# Mutating a nanobody against a TonB C-terminal domain protein

The nanobody covers a stretch of β-strands and neighbouring loops on a TonB C-terminal domain-containing protein from Flavobacterium. The strands display a hydrophobic patch bordered by positive charges, while the loops offer polar and acidic groups.

Target sequence: MKTIKVLFFMLFSMLGFAQNVEPAASPNTDDNSIYNTSGIEVKPEFPGGLNEFYKYIGKNYKTPNVKGLKGKVFVTFVIEKDGSLSDIKVIRDIGLGTGEEAIRVLKECPKWIPGEQNGQKVRVMYALPISIQLP

Starting nanobody: QVQLQESGGGLVQAGGSLRLSCAASGSLTNNDVTTWYRQAPGKQREWVATMLNDDKIEYASSVEGRFTLSRDNAKNTVYLQMNSLKPEDTAVYYCNLYKRREMYWGQGTQVTVSS

Every structure and outcome here is a computed prediction, and none has been checked by experiment. Numbering is sequential along each chain. Mutations are always in the nanobody, and each variant is compared with the working design, the best so far.

## Variant 1

Glu58 in CDR2 forms a salt bridge with target Lys72 and rests on target Phe74, while Tyr98 in CDR3 lies against target Lys89 and Ile91. What do p.Glu58Lys and p.Tyr98Trp do?

Prediction: The variant ranks far lower and cannot be placed reliably on the target. Charge reversal may repel target Lys72, and tryptophan may be too bulky, but their effects cannot be separated.

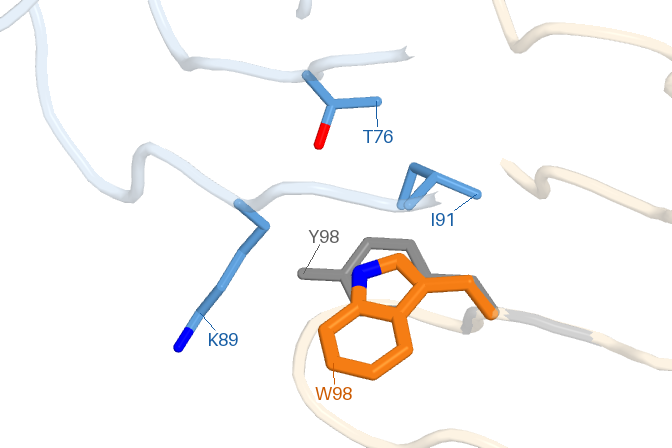
p.Tyr98Trp is overlaid on the earlier pose, old side chain gray and new orange, with target Thr76, Lys89 and Ile91 in blue. Each close-up shows one of several predicted models, with close polar atoms joined by dashes; the discussion ignores those that don't recur across predictions.

## Variant 2

Leu52 in CDR2 touches target Phe74 and Ala127, whereas Arg100 in CDR3 has no steady partner. How do p.Leu52Val and p.Arg100Pro fare?

Prediction: They are predicted to be very harmful, leaving the binding mode uncertain. Valine may fall short of the hydrophobic patch, and proline could distort CDR3.

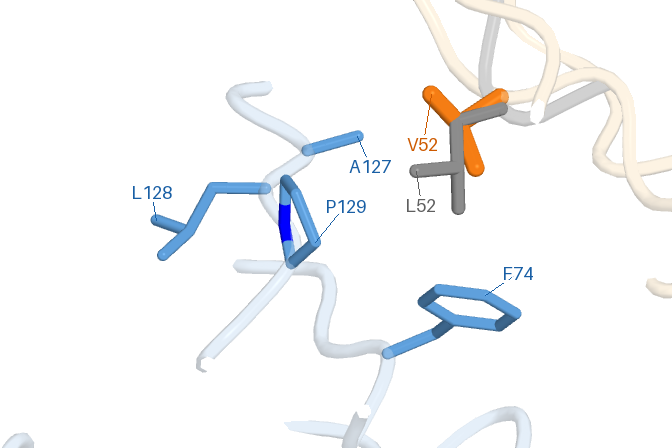
p.Leu52Val is overlaid on the earlier pose beside target Phe74, Ala127 and Pro129.

## Variant 3

Val33 in CDR1 sits against target Ile91, and Asp54 in CDR2 makes no lasting contact. What follows from p.Val33Ile with p.Asp54Phe?

Prediction: The variant ranks higher and becomes the working design. Ile33 still meets target Ile91, perhaps fitting more snugly with its extra carbon, while Phe54 finds no steady partner. The contacts do not reveal which mutation helps.

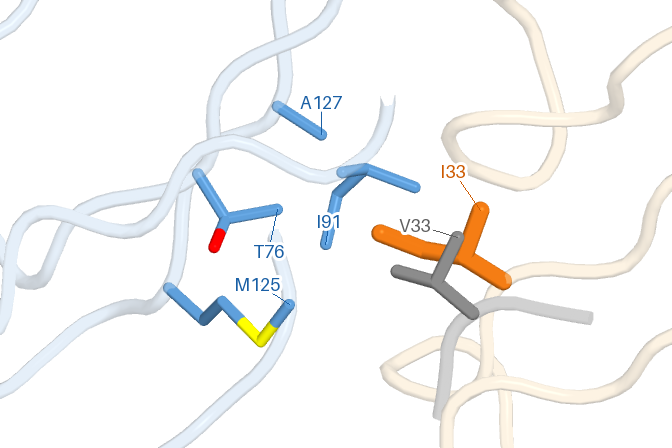
p.Val33Ile is shown with target Thr76, Ile91, Met125 and Ala127.

## Variant 4

Asn53 in CDR2 only grazes target Thr37 and Ala127. What is the effect of p.Asn53Gln?

Prediction: This mutation alone is predicted to diminish binding sharply, and no dependable pose emerges. Glutamine keeps the amide but adds a methylene, so space or loop geometry may be restrictive here. The faint original contacts do not explain so large a loss.

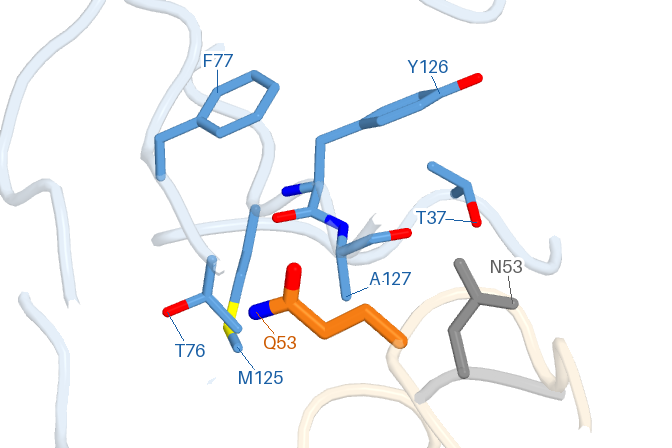
p.Asn53Gln is overlaid on the earlier pose near target Thr37, Met125 and Ala127.

## Variant 5

Asn31 in CDR1 hydrogen-bonds to the backbone of target Ile34 and touches target Met125, while Ile33 meets target Ile91. How do p.Asn31Asp and p.Ile33Met rank?

Prediction: They rank far lower, without a trustworthy complex. Aspartate lacks asparagine's side-chain hydrogen-bond donor, and flexible methionine may fit less neatly than isoleucine. Either could be responsible.

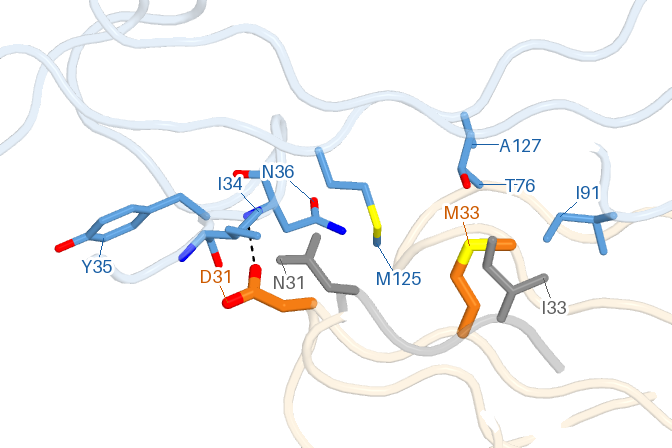
p.Asn31Asp and p.Ile33Met appear with target Ile34, Asn36, Ile91 and Met125.

## Variant 6

Leu52 now contacts target Phe74, Ala127 and Pro129, and Asn53 brushes target Thr37 and Ala127. What happens with p.Leu52Val and p.Asn53Gly?

Prediction: The pair is predicted to be very harmful, and the nanobody's placement becomes uncertain. Both variants containing Val52 fare badly, hinting that leucine's reach matters, although glycine could also loosen CDR2.

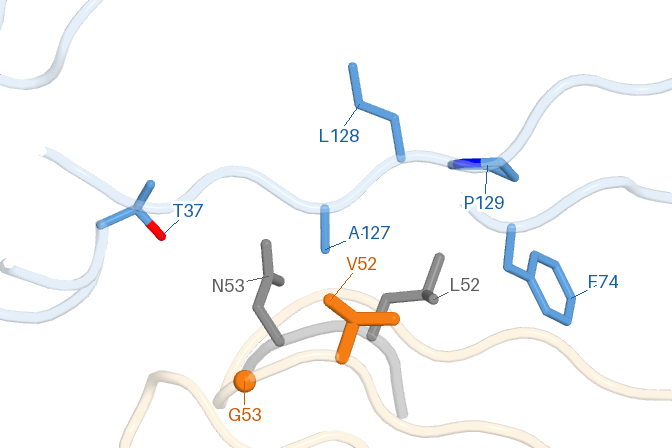
p.Leu52Val and p.Asn53Gly are overlaid on the earlier pose by target Thr37, Phe74, Ala127 and Pro129.

## Variant 7

Asn31 bonds to the backbone of target Ile34 and leans on target Met125. What does p.Asn31Ile do?

Prediction: It ranks lower. Ile31 lies against target Ile34, Asn36 and Met125, but the hydrogen bond is gone. Nonpolar contact apparently cannot make up for a well-placed amide.

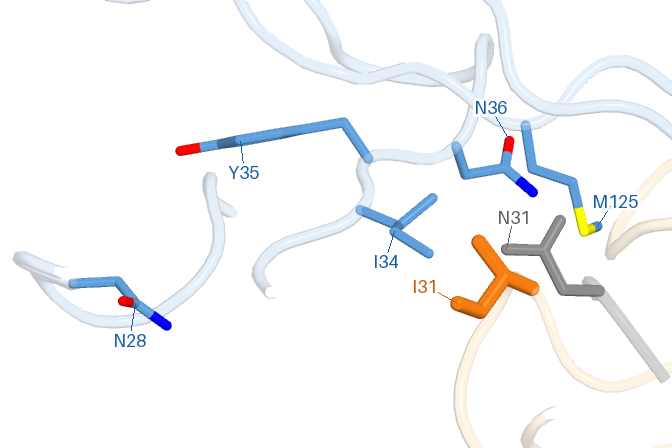
p.Asn31Ile is shown among target Ile34, Asn36 and Met125.

## Variant 8

Asn30 in CDR1 touches target Asn36 and hydrogen-bonds to target Ser38. Arg101 in CDR3 forms a salt bridge with target Asp87. How do p.Asn30His and p.Arg101Gly fare?

Prediction: Together they are predicted to diminish binding greatly, with no reliable pose. Glycine cannot make the salt bridge, and histidine's ring may suit the polar loop less well than a small amide.

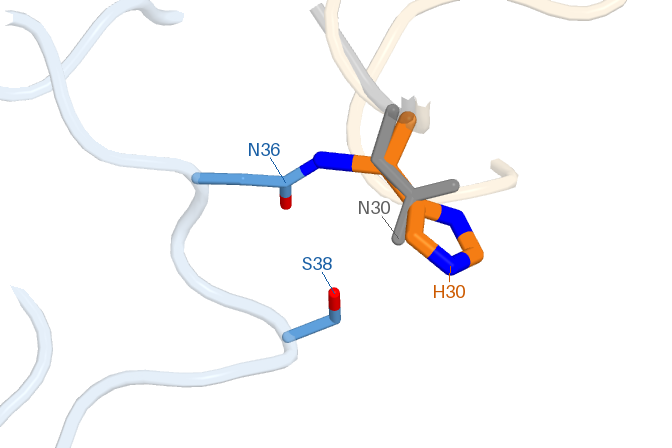
p.Asn30His appears beside target Asn36 and Ser38.

## Variant 9

Ile33 rests on target Ile91, and Arg101 pairs with target Asp87. What comes of p.Ile33His and p.Arg101Ile?

Prediction: This variant ranks far lower, and its orientation is unresolved. A polar ring replaces a hydrophobic contact while a hydrocarbon replaces a charged one, so both sites are plausibly mismatched.

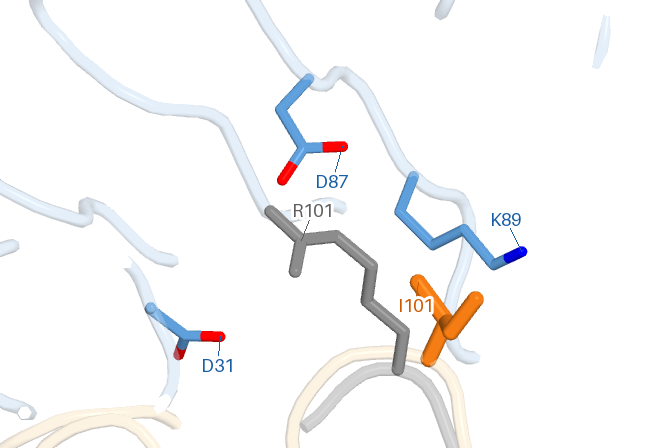
p.Arg101Ile is overlaid on the earlier pose near target Asp31, Asp87 and Lys89.

## Variant 10

Tyr59 in CDR2 just reaches target Lys72, and Tyr98 lies against target Lys89 and Ile91. What do p.Tyr59Lys and p.Tyr98Phe do?

Prediction: The combination is predicted to be very harmful and yields no convincing complex. Lys59 may be repelled by target Lys72. Phe98 keeps the ring and loses only a hydroxyl, and this pair cannot show whether that matters.

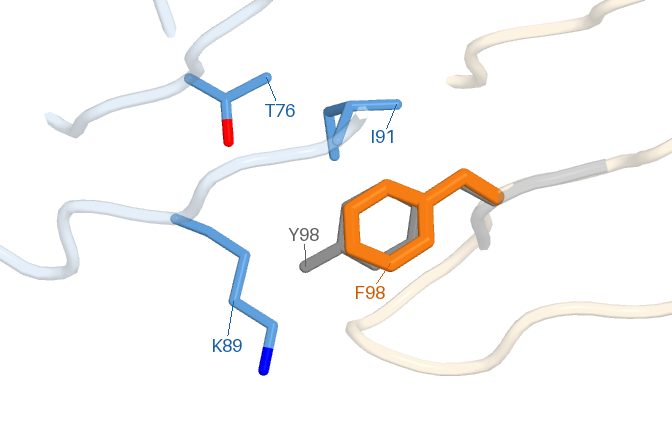
p.Tyr98Phe is overlaid on the earlier pose with target Thr76, Lys89 and Ile91.

## Variant 11

In the working design, Arg100 forms a salt bridge with target Asp30, while Tyr98 contacts target Lys89 and Ile91. Where does p.Tyr98Phe with p.Arg100Asn rank?

Prediction: It ranks far lower, with no settled pose. Losing a long, positive side chain beside an acidic loop is a plausible cause, though neither mutation is tested alone.

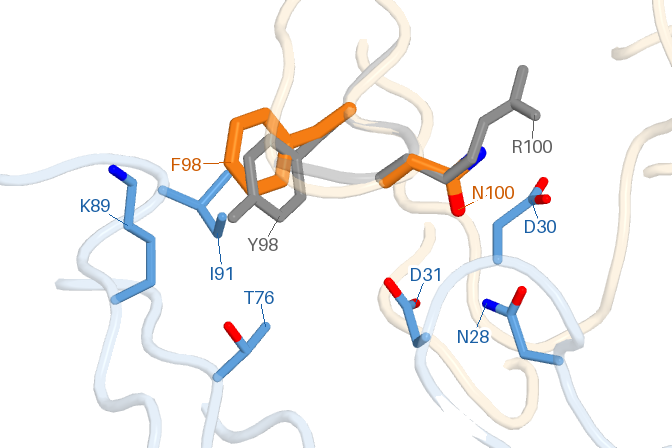
p.Tyr98Phe and p.Arg100Asn are overlaid on the earlier pose near target Asp30, Asp31, Lys89 and Ile91.

## Variant 12

Thr50 in CDR2 touches target Phe74, and Arg100 pairs with target Asp30. What follows from p.Thr50Leu and p.Arg100Asn?

Prediction: They are predicted to diminish binding severely, and the complex cannot be modelled with confidence. Leucine may crowd target Phe74. Another poor result without Arg100 adds circumstantial support for keeping its charge.

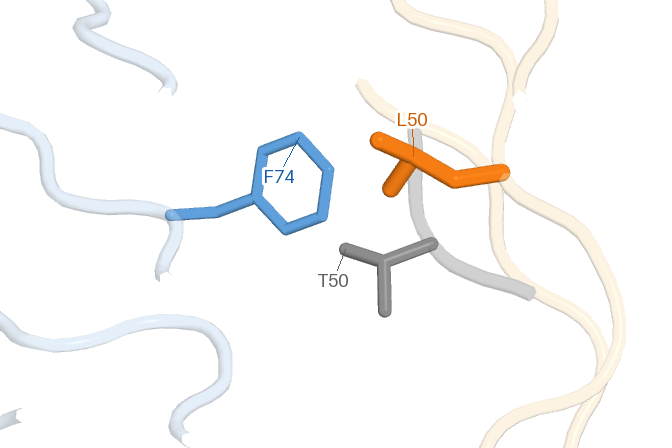
p.Thr50Leu is shown next to target Phe74.

## Variant 13

Ile33 meets target Ile91, and Leu52 spans target Phe74, Ala127 and Pro129. How do p.Ile33Val and p.Leu52Ile fare?

Prediction: The variant ranks far lower and lacks a dependable pose. Because the starting design docks with Val33, suspicion falls mainly on Ile52. Like valine, isoleucine branches close to the backbone, a shape that may fit poorly at position 52.

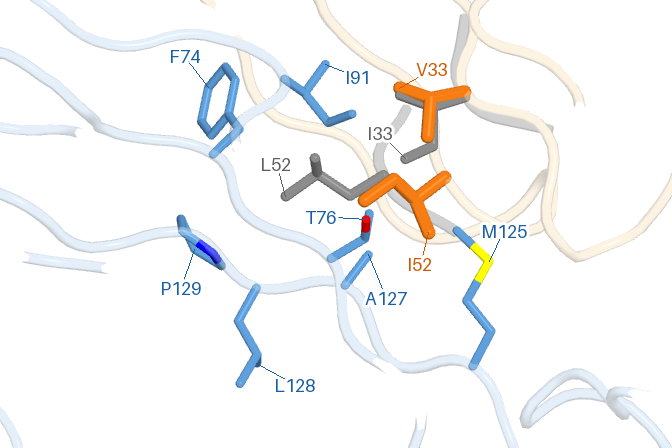
p.Leu52Ile and p.Ile33Val are overlaid on the earlier pose by target Phe74, Ile91, Ala127 and Pro129.

## Variant 14

Ile33 has target Ile91 as its partner. What is the effect of p.Ile33Phe?

Prediction: It is predicted to be harmful. Phe33 reaches target Thr76, Ile91, Met125 and Ala127, but the pose shifts. The ring may nudge the nanobody out of a better fit, so touching more residues need not help.

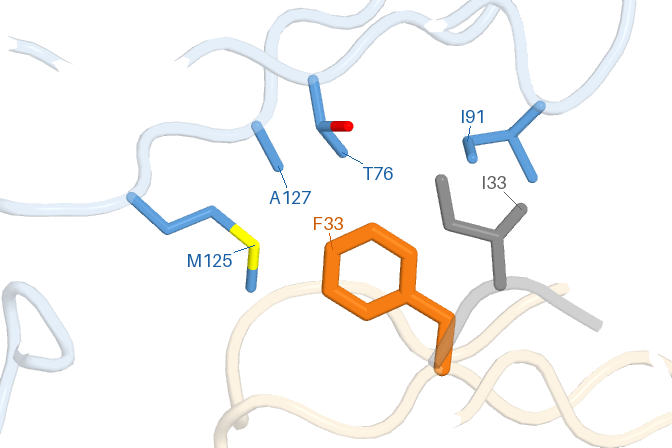
p.Ile33Phe appears among target Thr76, Ile91, Met125 and Ala127.

## Variant 15

Lys56 in CDR2 only skims target Ala127 and Pro129 in the working design. What does p.Lys56Leu do?

Prediction: It is predicted to boost binding and joins the working design. Leu56 settles on target Pro129 as the pose shifts, although Glu58 stops packing against target Lys72. A hydrophobic side chain probably suits proline's nonpolar ring better than a charged one.

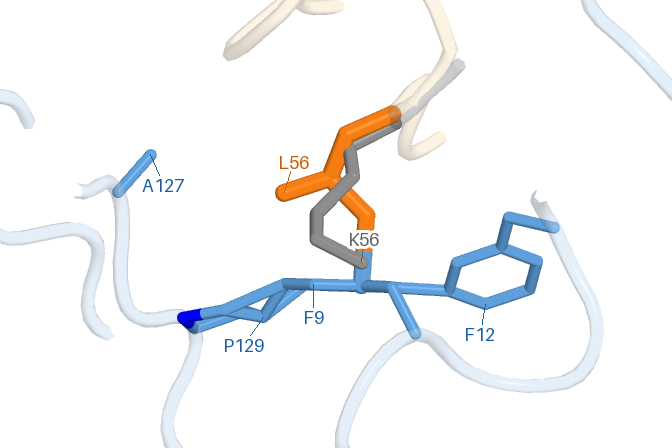
p.Lys56Leu is shown near target Ala127 and Pro129, with the old binder overlaid on the new pose.

## Variant 16

Asn31 now hydrogen-bonds to target Asn36 and the backbone of target Ile34, and touches target Met125. Tyr98 rests on target Lys89 and Ile91. How do p.Asn31Ser and p.Tyr98Met rank?

Prediction: They rank far lower. Ser31 merely touches target Asn36, and Met98 has no steady partner. In the shifted pose, Ile33 leaves target Ile91 and Tyr59 loses a backbone hydrogen bond to target Lys72, though Arg101 gains contacts with target Asp87 and Lys89. Serine may be too short, and methionine may lack the flat surface a ring provides.

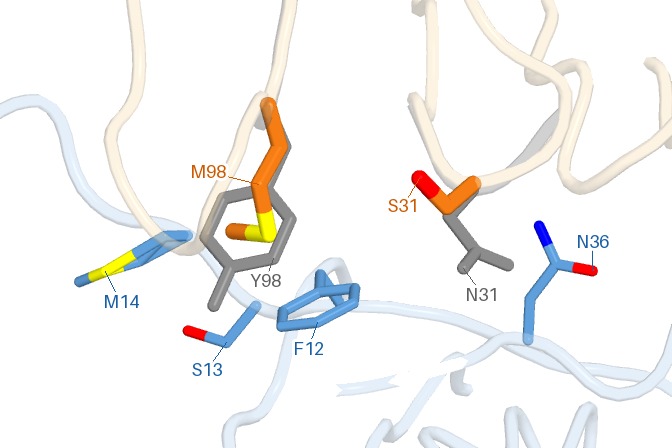
p.Asn31Ser and p.Tyr98Met appear with target Phe12, Ser13, Met14 and Asn36, the old binder overlaid on the new pose.

## Variant 17

Thr34 in CDR1 has no lasting target contact, and Met103 in CDR3 scarcely reaches target Ile91. What comes of p.Thr34Pro and p.Met103Lys?

Prediction: The pair is predicted to be helpful, and both mutations are kept. Lys103 hydrogen-bonds to the backbone of target Ile91, while Pro34 has no steady partner. The pose shifts, bringing Phe54 onto target Pro23 and Arg101 onto target Lys89. The new bond, a stiffer CDR1 or both could account for the gain.

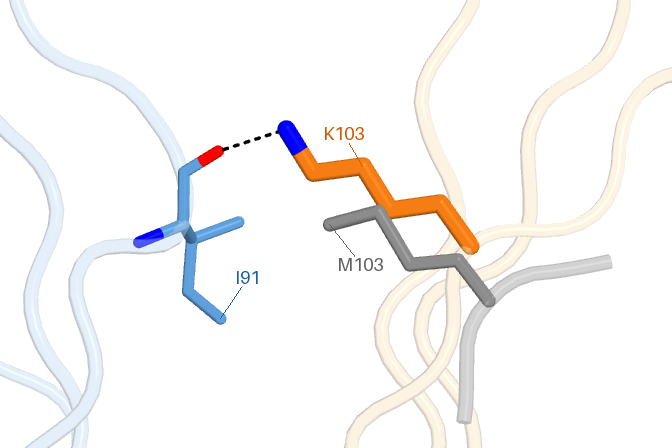
p.Met103Lys is shown beside target Ile91.

## Variant 18

Tyr98 lies against target Lys89 and Ile91, while its CDR3 neighbour Lys99 has no steady partner. What happens with p.Tyr98Phe and p.Lys99His?

Prediction: The variant ranks higher and becomes the working design. Phe98 keeps the old contacts and adds target Met125, while His99 makes no lasting contact. Arg101 trades packing against target Asp87 for hydrogen bonds to that residue's backbone and to target Thr76, and Lys103 now rests on target Ile91.

Phenylalanine may suit this hydrophobic patch. Its poor showing in variants 10 and 11 could reflect the accompanying mutations or the earlier background, and its own contribution is never isolated.

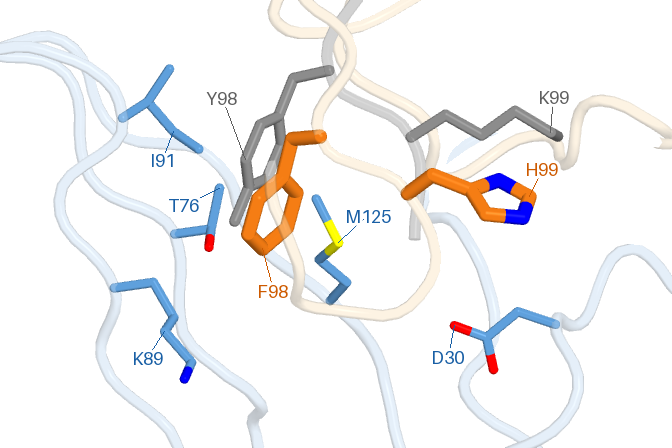
p.Tyr98Phe and p.Lys99His appear with target Asp30, Thr76, Lys89, Ile91 and Met125.

## What the target wants from a binder

Variant 18 is the best overall, ranking far higher than the start with a confidently predicted interface. It carries p.Val33Ile, p.Thr34Pro, p.Asp54Phe, p.Lys56Leu, p.Tyr98Phe, p.Lys99His and p.Met103Lys. Of these, only p.Lys56Leu is assessed alone.

Final nanobody: QVQLQESGGGLVQAGGSLRLSCAASGSLTNNDIPTWYRQAPGKQREWVATMLNFDLIEYASSVEGRFTLSRDNAKNTVYLQMNSLKPEDTAVYYCNLFHRREKYWGQGTQVTVSS

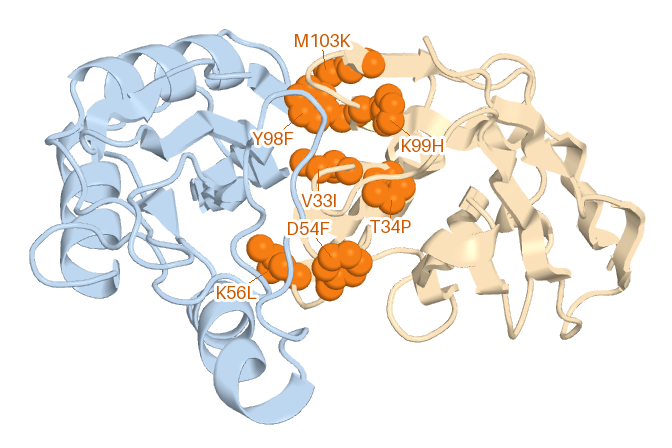
The final complex shows the target in pale blue and the binder in pale orange, with side chains that differ from the start as orange spheres.

The predictions favor closely fitted, largely hydrophobic side chains over the strands. Framework Trp47, Thr50 and Leu52 gather on target Phe74, Leu52 and Leu56 cover target Pro129, and Ile33 and Phe98 share target Ile91 and Met125.

Along the polar loop, they favor small amides. Asn30, Asn31 and Asn53 all engage target Asn36, with Asn31 also bonding to the backbone of target Ile34 and Asn53 to target Thr37. Around the rim, they favor complementary charges: Glu58 for target Lys72, Arg101 for target Asp87, and Arg100 for target Asp30 or, in the final model, Asp31. Lys103 adds hydrogen bonds to the backbone of target Val90 and Ile91.

The predictions disfavor lengthening Asn53, giving up the amide at position 31 and placing a bulky ring at 33. Less certainly, because the evidence comes from paired mutations, they also argue against valine or isoleucine at 52, removing either CDR3 arginine, and putting lysine at 58 or 59 near target Lys72.